Recognition of a Plasmodiidae PH domain-containing protein by an antibody Fv

The starting design was an antibody Fv that rested mainly by its heavy-chain CDR-H3 loop on a PH domain-containing protein from Plasmodiidae. All structures and binding effects described here were computed, and none was measured.

Target sequence: MFKMEIVNEGWVFKQSKYLKRLRKRYIILTKNFICSFKSEYYQGEKPTEILYLNKFTELTSMDDIRKIKSISSELGLEDIHLFNVCYNNRKILFATMDKDEKNKWIRHISKQMIRPTVLVNE

Starting design: VH: EVQLQQSGAELVKPGASVKISCKASGYTFTDYPMNWVKQSRGKSLEWIGYISPFTGKANYNQRFKGKATLTVDKSSSTAYIQLNSLTSEDSAVYYCARELDEDDPDQDYWGQGTSVTVSS VL: DIVMTQTTSSLSASLGDRVTISCRASQDIENDVNWYQQKPDGTVKLLLYYADLLSSGVPSRFSGSGSGTDYSLTISNLEPEDIATYYCQQAYDVPLTFGGGTKLEIK

Backbone model:
Amino acid sequence: MFKMEIVNEGWVFKQSKYLKRLRKRYIILTKNFICSFKSEYYQGEKPTEILYLNKFTELTSMDDIRKIKSISSELGLEDIHLFNVCYNNRKILFATMDKDEKNKWIRHISKQMIRPTVLVNE
Amino acid sequence: EVQLQQSGAELVKPGASVKISCKASGYTFTDYPMNWVKQSRGKSLEWIGYISPFTGKANYNQRFKGKATLTVDKSSSTAYIQLNSLTSEDSAVYYCARELDEDDPDQDYWGQGTSVTVSS
Amino acid sequence: DIVMTQTTSSLSASLGDRVTISCRASQDIENDVNWYQQKPDGTVKLLLYYADLLSSGVPSRFSGSGSGTDYSLTISNLEPEDIATYYCQQAYDVPLTFGGGTKLEIK
């Protein structure tokens, strides 16, 4: 029906809505929303979540070492890099295994946001 | 369709070891931790621990450290529990259970259970 | 360790009844509680997660409530297939722990 112009896509660890567990998800960013999927073969698949960018109020680099250590332990991974968004008063944590990938996501998301939001690095 | 198929019942002597398998199918094995749960006859469920098939790292309930060893074989999508130095207290049904994901249509994936009987 | 207490170990009720099974945690677990049904043949099935969210395919006669340390499972309009043992389980912190179970029998 409508064509999505994909701004950025890739595998990311995304915090789930109720259980707050970081799950490996294929993330698609468009000008209007973020969709998450369980598979990179997402065409025709139901997304696990749709997040509309006009409802984002914050986009924050998460640099707290205690939080990074906690998530590193949960995932069993080293050298993880965190950022979060505030969406309808819900904080959603994302994790990448590469600092450049984290910075790329932050840059692309902030560029597509419709409401002014101060990007906070910590 | 997601399935967790466990190996068959075991009758073993005290002091021996046993290794139970849990073969996963219908999902990407490395994406979800596998839990193991013990149930003695007439008793409640007791969590033994979980293992990440992605990293091979396990997290154990302290009560089972030294008794149980969790491993995975990524190539066969199979999780294992090995029980050592068996006593009659180890006689139980052992279940594997995939970690819950709220985004799955069927959110509950338990194996059928494996009975272990330790006979004198 | 977080202790999960189900004070009622056995419960007998008639078809069509409403029953409530209680579960108490030894500390605040922020709704991170699951409810499982174990049939007599040993089959384990998730009924509810996060205190009150219904698992896919579970009939709406099952419901959950509670917060903090006190949680409950309610089964309305009991049916014969509801003969089972019901366990609460906290998923807030390791080690994961289960309640002692409540065995439900239909008169």
């Amino acid at each position: 029906m409508f064509k999505m112009e994909i701004v950025n896509e890739g595998w990311v660890f995304k915090q789930s809505k109720y259980l707050k567990r970081l799950r490996k998800r294929y993330i698609i960013l468009t000008k209007n929303f973020i969709c998450s999927f369980k598979s990179e073969y997402y065409q025709g698949e139901k997304p696990t979540e749709i997040l509309y960018l006009n409802k984002f109020t914050e986009l924050t680099s998460m640099d707290d070492i205690r939080k990074i250590k906690s998530i590193s332990s949960e995932l069993g991974l080293e050298d993880i890099h965190l950022f979060n968004v505030c969406y309808n008063n819900r904080k959603i944590l994302f994790a990448t295994m590469d600092k450049d990938e984290k910075n790329k996501w932050i840059r692309h998301i902030s560029k597509q946001m419709i409401r002014p939001t101060v990007l906070v690095n910590e | 369709e997601v399935q967790l198929q466990q190996s068959g019942a075991e009758l073993v002597k005290p002091g021996a070891s046993v290794k139970i398998s849990c073969k996963a199918s219908g999902y990407t094995f490395t994406d979800y931790p596998m839990n193991w749960v013990k149930q003695s006859r007439g008793k409640s469920l007791e969590w033994i621990g979980y293992i990440s098939p992605f990293t091979g790292k396990a997290n154990y309930n302290q009560r089972f450290k030294g008794k149980a060893t969790l491993t995975v074989d990524k190539s066969s999508s199979t999780a294992y529990i090995q029980l050592n130095s068996l006593t009659s207290e180890d006689s139980a049904v052992y279940y594997c259970a995939r970690e819950l994901d709220e985004d799955d249509p069927d959110q509950d994936y338990w194996g059928q259970g494996t009975s272990v009987t330790v006979s004198s | 360790d977080i202790v999960m207490t189900q004070t009622t170990s056995s419960l007998s009720a008639s078809l069509g009844d409403r029953v409530t099974i209680s579960c108490r945690a030894s500390q605040d677990i922020e709704n991170d509680v699951n409810w499982y049904q174990q049939k007599p043949d040993g089959t384990v099935k998730l009924l509810l997660y996060y205190a009150d969210l219904l698992s896919s395919g579970v009939p709406s006669r099952f419901s959950g409530s509670g917060s903090g340390t006190d949680y409950s499972l309610t089964i309305s309009n009991l049916e014969p297939e509801d003969i089972a043992t019901y366990y609460c389980q906290q998923a807030y912190d390791v080690p994961l722990t289960f309640g002692g179970g409540t065995k439900l029998e239909i008169k």

Numbering runs sequentially along each chain rather than by an antibody scheme. HC and LC mark the binder's heavy and light chains, and residues without either label belong to the target.

The acidic CDR-H3 faced a basic surface. HC Glu99 formed salt bridges with Arg21 and Arg23, HC Asp101 and HC Asp103 with Arg25, and HC Asp104 with Lys38. HC Glu102 lay against the target loop from Lys17 to Leu19, whose Tyr18 also met LC Tyr50 and LC Leu53. In CDR-H2, HC Phe54 touched Leu77 and HC Thr55 touched Gly76. Each step was built on the running best and compared with it.

1. HC Pro33Phe replaced a CDR-H1 proline that had no consistent contact with the target. The calculation was essentially indifferent, and the starting design remained the running best. The new ring lay against Arg21, a contact that apparently offered little by itself.

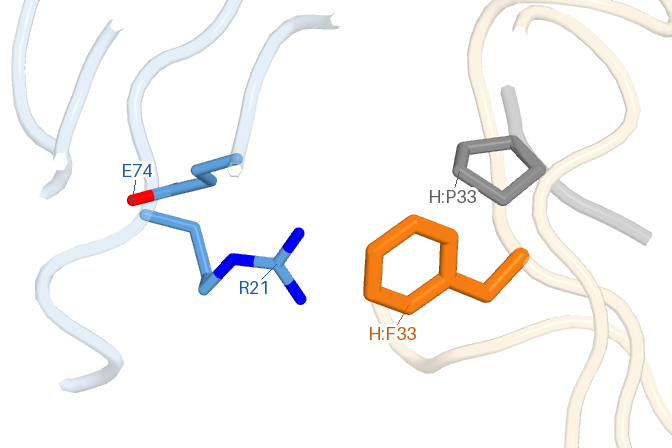
HC Pro33Phe is shown near target Arg21 and Glu74, with the old side chain gray, the new one orange and the target's residues blue. Each close-up shows one of several predicted models, with close polar atoms joined by dashes; some don't hold up in repeat predictions, and the text doesn't count them.

2. HC Glu102His changed the glutamate that hydrogen-bonded to Ser16 and to the backbone of Lys17, Tyr18 and Leu19. It was strongly disfavored by the calculation and was dropped. No reliable binding geometry emerged. Backbone NH groups in a loop can cradle a carboxylate, and a largely neutral imidazole was probably a poor substitute.

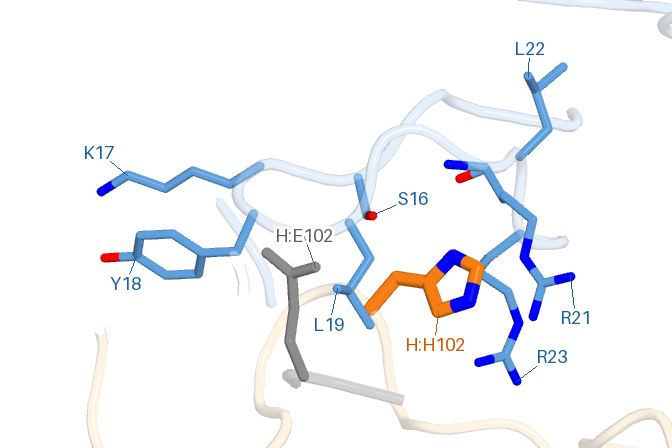
HC Glu102His is shown with target Ser16 through Leu19, Arg21 and Arg23.

3. HC Glu102Asp shortened the same loop-binding side chain while keeping its charge. The calculation disfavored it, so glutamate stayed. Aspartate preserved the hydrogen bonds, and HC Asp103 gained a salt bridge to Lys14, but HC Asp101 no longer lay against Arg23, nor HC Asp103 against Thr48. The shorter reach may have shifted CDR-H3, at a cost in this setting.

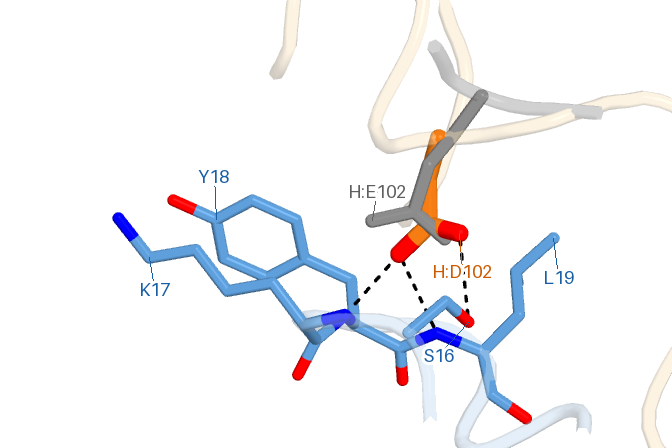
HC Glu102Asp is shown with target Ser16, Lys17, Tyr18 and Leu19.

4. HC Asp103Glu lengthened a CDR-H3 residue that paired with Arg25 and touched Thr48. This too was disfavored and set aside. Glutamate kept both contacts and reached Lys14, Ser16 and the Lys17 backbone, but it also approached Glu49. Repulsion between the acids, or the cost of ordering a longer side chain, may have outweighed the gains.

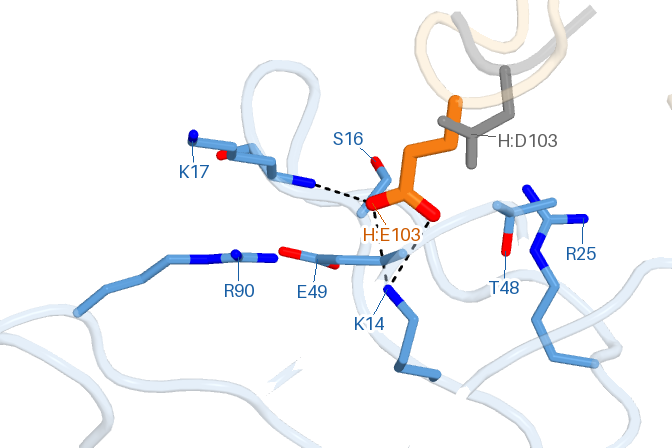
HC Asp103Glu is shown with target Lys14, Ser16, Lys17, Arg25, Thr48 and Glu49.

5. HC Leu100Phe/Asp103Ser altered a leucine that touched Leu19 and made a backbone hydrogen bond to Arg23, together with the aspartate paired with Arg25. The pair was disfavored by the calculation and discarded. The complex could not be modelled with confidence. Crowding at Leu19 or loss of the salt bridge could have been responsible, but the effects were not separable.

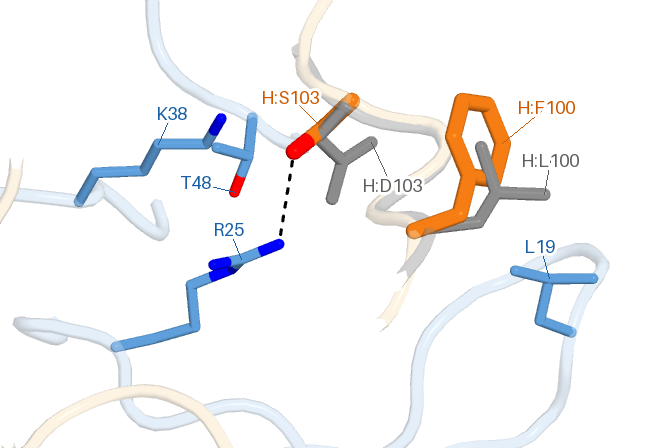
HC Leu100Phe/Asp103Ser is shown with target Leu19, Arg25, Lys38 and Thr48.

6. HC Pro33Phe/Ser52Tyr placed aromatic rings in CDR-H1 and CDR-H2, where neither original residue had steadily touched the target. The calculation strongly favored the combination, which became the running best. HC Phe33 now met Glu74 and Leu75, while HC Tyr52 lay against Phe13 and Leu75. HC Phe54 moved from Leu77 to Phe13 and Lys24, and HC Tyr50 hydrogen-bonded to the Glu74 backbone. The clustered rings probably buried a nonpolar patch around Phe13 and Leu75. Since HC Pro33Phe alone had been neutral, the tyrosine seemed necessary, although it may have needed its partner.

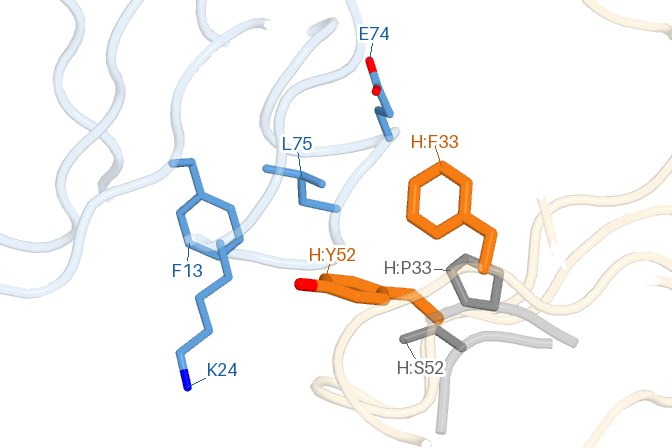
HC Pro33Phe/Ser52Tyr is shown with target Phe13, Lys24, Glu74 and Leu75.

7. HC Tyr52Phe/LC Tyr50Thr removed the hydroxyl from the ring touching Phe13 and Leu75, and replaced a CDR-L2 ring that met Tyr18. The calculation registered little difference, and the running best stood. HC Phe52 kept the same partners, LC Thr50 touched Leu19, and HC Asp31 formed a salt bridge with Lys24. Unless opposing effects cancelled, the ring at HC 52 mattered more than its hydroxyl.

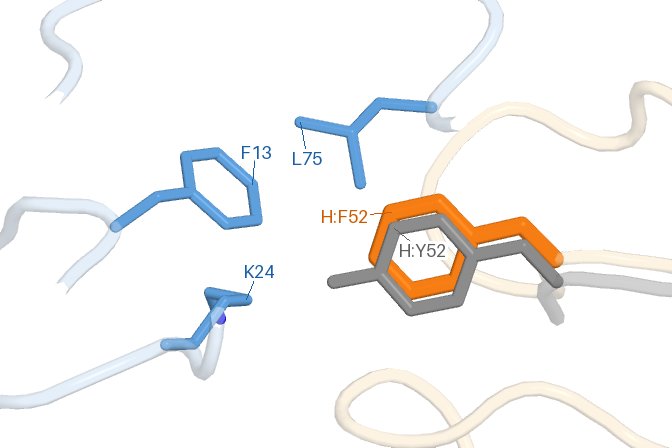
HC Tyr52Phe is shown with target Phe13, Lys24 and Leu75.

8. HC Tyr52Trp/Asp101Leu enlarged the ring against Phe13 and Leu75 and removed an acid that by then paired with Arg23, Arg25 and Lys38. These edits were heavily disfavored and were not kept. The binder's placement became uncertain. The indole may have been too bulky, or leucine may have left the basic cluster uncompensated; neither edit was tested alone.

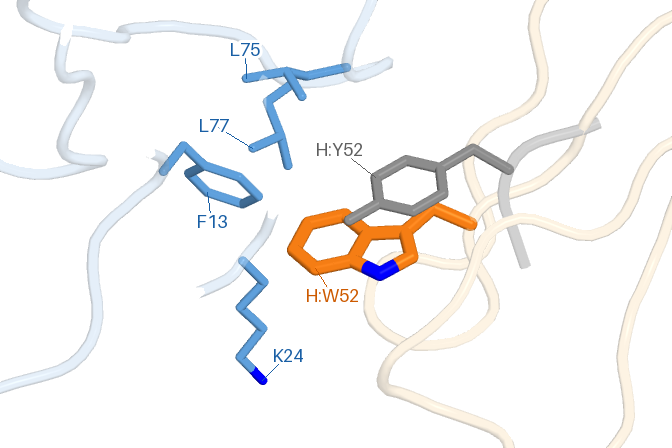
HC Tyr52Trp is shown with target Phe13, Lys24, Leu75 and Leu77.

9. HC Asp31Tyr replaced a CDR-H1 aspartate that only grazed Lys24. The calculation disfavored the edit, and aspartate was retained. Tyrosine rested against Lys24, but HC Lys57 lost contact with Leu75 and HC Asp101 lost its salt bridge to Lys38. An acid may have suited this basic edge better than another ring.

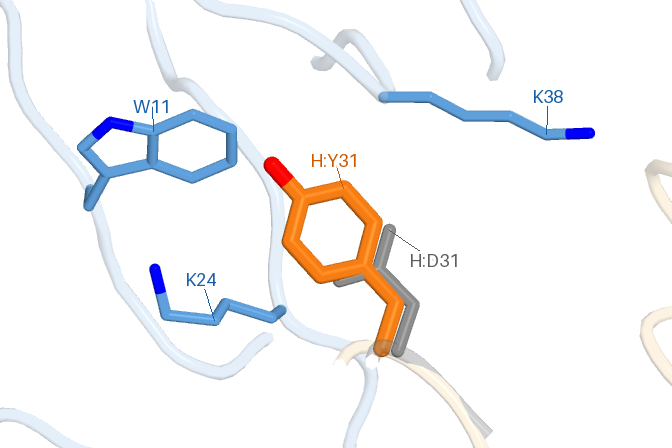
HC Asp31Tyr is shown with target Trp11, Lys24 and Lys38.

10. HC Glu102Lys reversed the charge of the residue that bound Ser16 and the loop backbone and now also paired with Arg23. Disfavored by the calculation, it went no further. Lysine still touched Tyr18 and Leu19, but the hydrogen bonds and salt bridge disappeared. An ammonium group cannot accept hydrogen bonds, which likely explained the penalty.

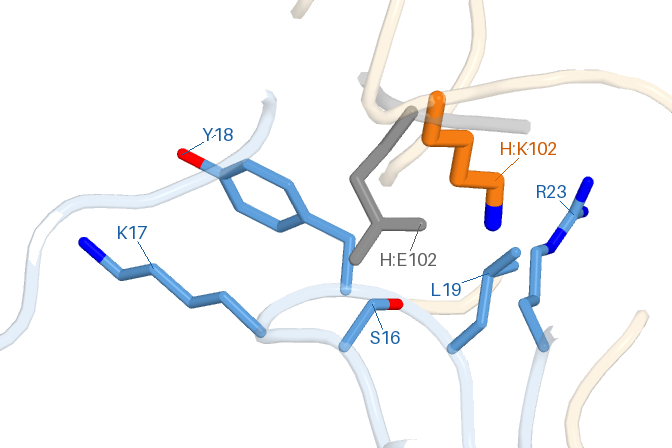
HC Glu102Lys is shown with target Ser16 through Leu19 and Arg23.

11. HC Lys57Asn exchanged a CDR-H2 lysine lying against Leu75 and Gly76 for a shorter, neutral amide. The edit was favored by the calculation and joined the running best. Asparagine kept those contacts and added a hydrogen bond to the Ser73 backbone. That bond, perhaps with the removal of positive charge facing a basic target, seemed to outweigh the loss of the salt bridge between HC Asp101 and Lys38.

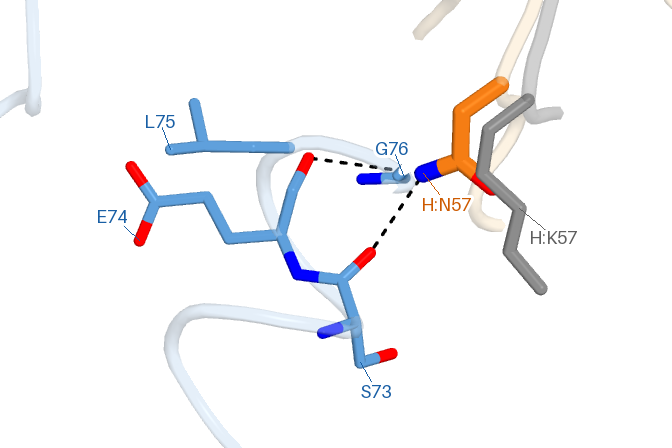
HC Lys57Asn is shown with target Ser73, Glu74, Leu75 and Gly76.

12. HC Phe54Tyr/Glu102Asp added a hydroxyl to the ring against Phe13 and Lys24 and shortened the acid bound to Ser16, Tyr18, Leu19 and Arg23. The pair was neither favored nor disfavored, leaving the running best unchanged. Both residues kept their partners, and HC Asp103 reached Lys14 as in step 3. The contacts did not reveal whether the tyrosine or the altered background had offset aspartate's earlier penalty.

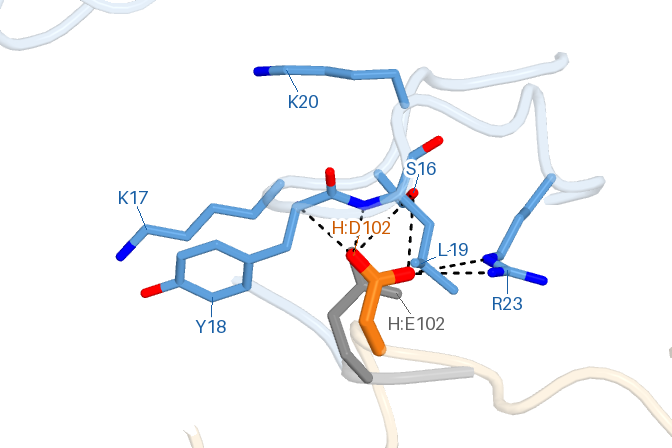
HC Glu102Asp is shown with target Ser16 through Lys20 and Arg23.

13. HC Phe54Arg put a cation in place of the ring that touched Phe13 and Lys24. The calculation disfavored it by a wide margin, so phenylalanine stayed. Arginine sat near the like-charged Lys24 and did not engage Phe13. HC Tyr52 also lost Phe13, and HC Tyr50 lost its bond to Glu74. Repulsion and the missing ring probably loosened the whole aromatic cluster.

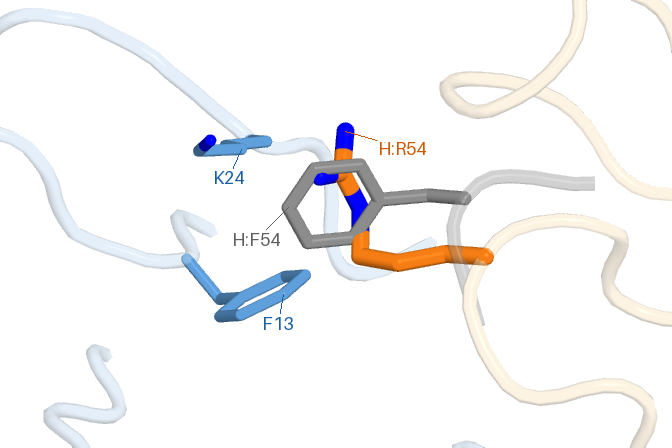
HC Phe54Arg is shown with target Phe13 and Lys24.

14. HC Tyr52Pro/Phe54Tyr changed both rings that met Phe13, the former also touching Leu75 and the latter Lys24. The result was strongly disfavored and was rejected. Proline only brushed Glu74 through Gly76, tyrosine made slight contact with Leu77, and HC Asn57 lost its bond to Ser73. Because HC Phe54Tyr had been tolerated in step 12, proline was the likelier cause, removing a ring and constraining the CDR-H2 backbone.

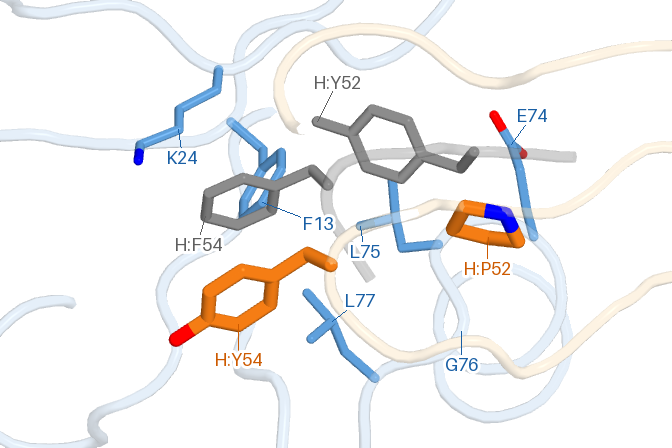
HC Tyr52Pro/Phe54Tyr is shown with target Phe13, Lys24 and Glu74 through Leu77.

15. HC Asn57Leu/Glu102Met made nonpolar both the amide bonded to the Ser73 backbone and the acid bound to Ser16, the adjoining loop and Arg23. The calculation sharply disfavored the pair, and the running best was kept. No dependable model of the complex resulted. Neither side chain could reproduce the original hydrogen bonds, a plausible cause, though the share of each was unknown.

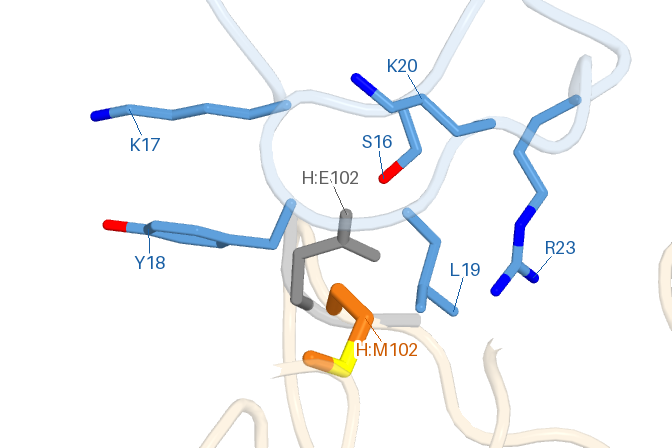
HC Glu102Met is shown with target Ser16 through Lys20 and Arg23.

The best design overall came from step 11 and carried HC Pro33Phe/Ser52Tyr/Lys57Asn. It was strongly favored over the starting design, and its interface was predicted with confidence.

Final design: VH: EVQLQQSGAELVKPGASVKISCKASGYTFTDYFMNWVKQSRGKSLEWIGYIYPFTGNANYNQRFKGKATLTVDKSSSTAYIQLNSLTSEDSAVYYCARELDEDDPDQDYWGQGTSVTVSS VL: DIVMTQTTSSLSASLGDRVTISCRASQDIENDVNWYQQKPDGTVKLLLYYADLLSSGVPSRFSGSGSGTDYSLTISNLEPEDIATYYCQQAYDVPLTFGGGTKLEIK

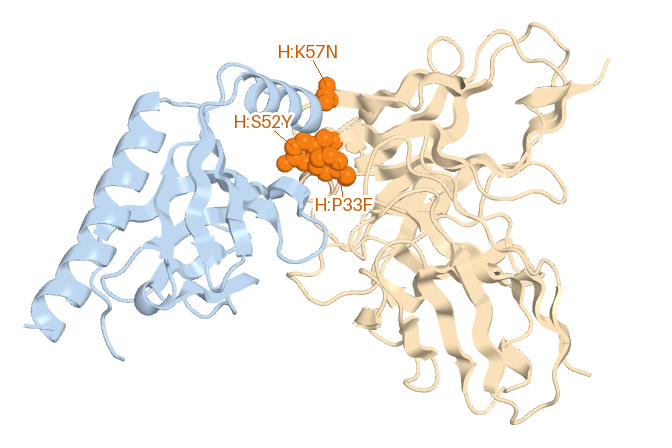
The whole final complex is shown with the target pale blue, the binder pale orange and the side chains that differ from the start as orange spheres.

For this target, the predictions favored a binder that combined an acidic loop with an aromatic cluster. The basic face of Arg21, Arg23, Arg25 and Lys38 was matched by acids at HC 99 and HC 101 through 104, with HC Leu100 against Leu19 and the light chain against Tyr18. HC 102 called for a carboxylate to bind Ser16 and the neighboring backbone, glutamate being the more dependable, while HC 103 preferred aspartate to glutamate.

Around Phe13, Lys24 and Leu75, the predictions favored rings at HC 33, 52 and 54, with either phenylalanine or tyrosine apparently acceptable at the latter two. Asparagine at HC 57 supplied a hydrogen bond to the Ser73 backbone. Changes to avoid, by the same predictions, were a non-acidic residue at HC 102, arginine or tyrosine facing Lys24 from HC 54 or HC 31 respectively, and probably proline at HC 52. Tryptophan at HC 52, phenylalanine at HC 100 and loss of the acids at HC 101 or 103 also warranted caution, although each was tested only in combination.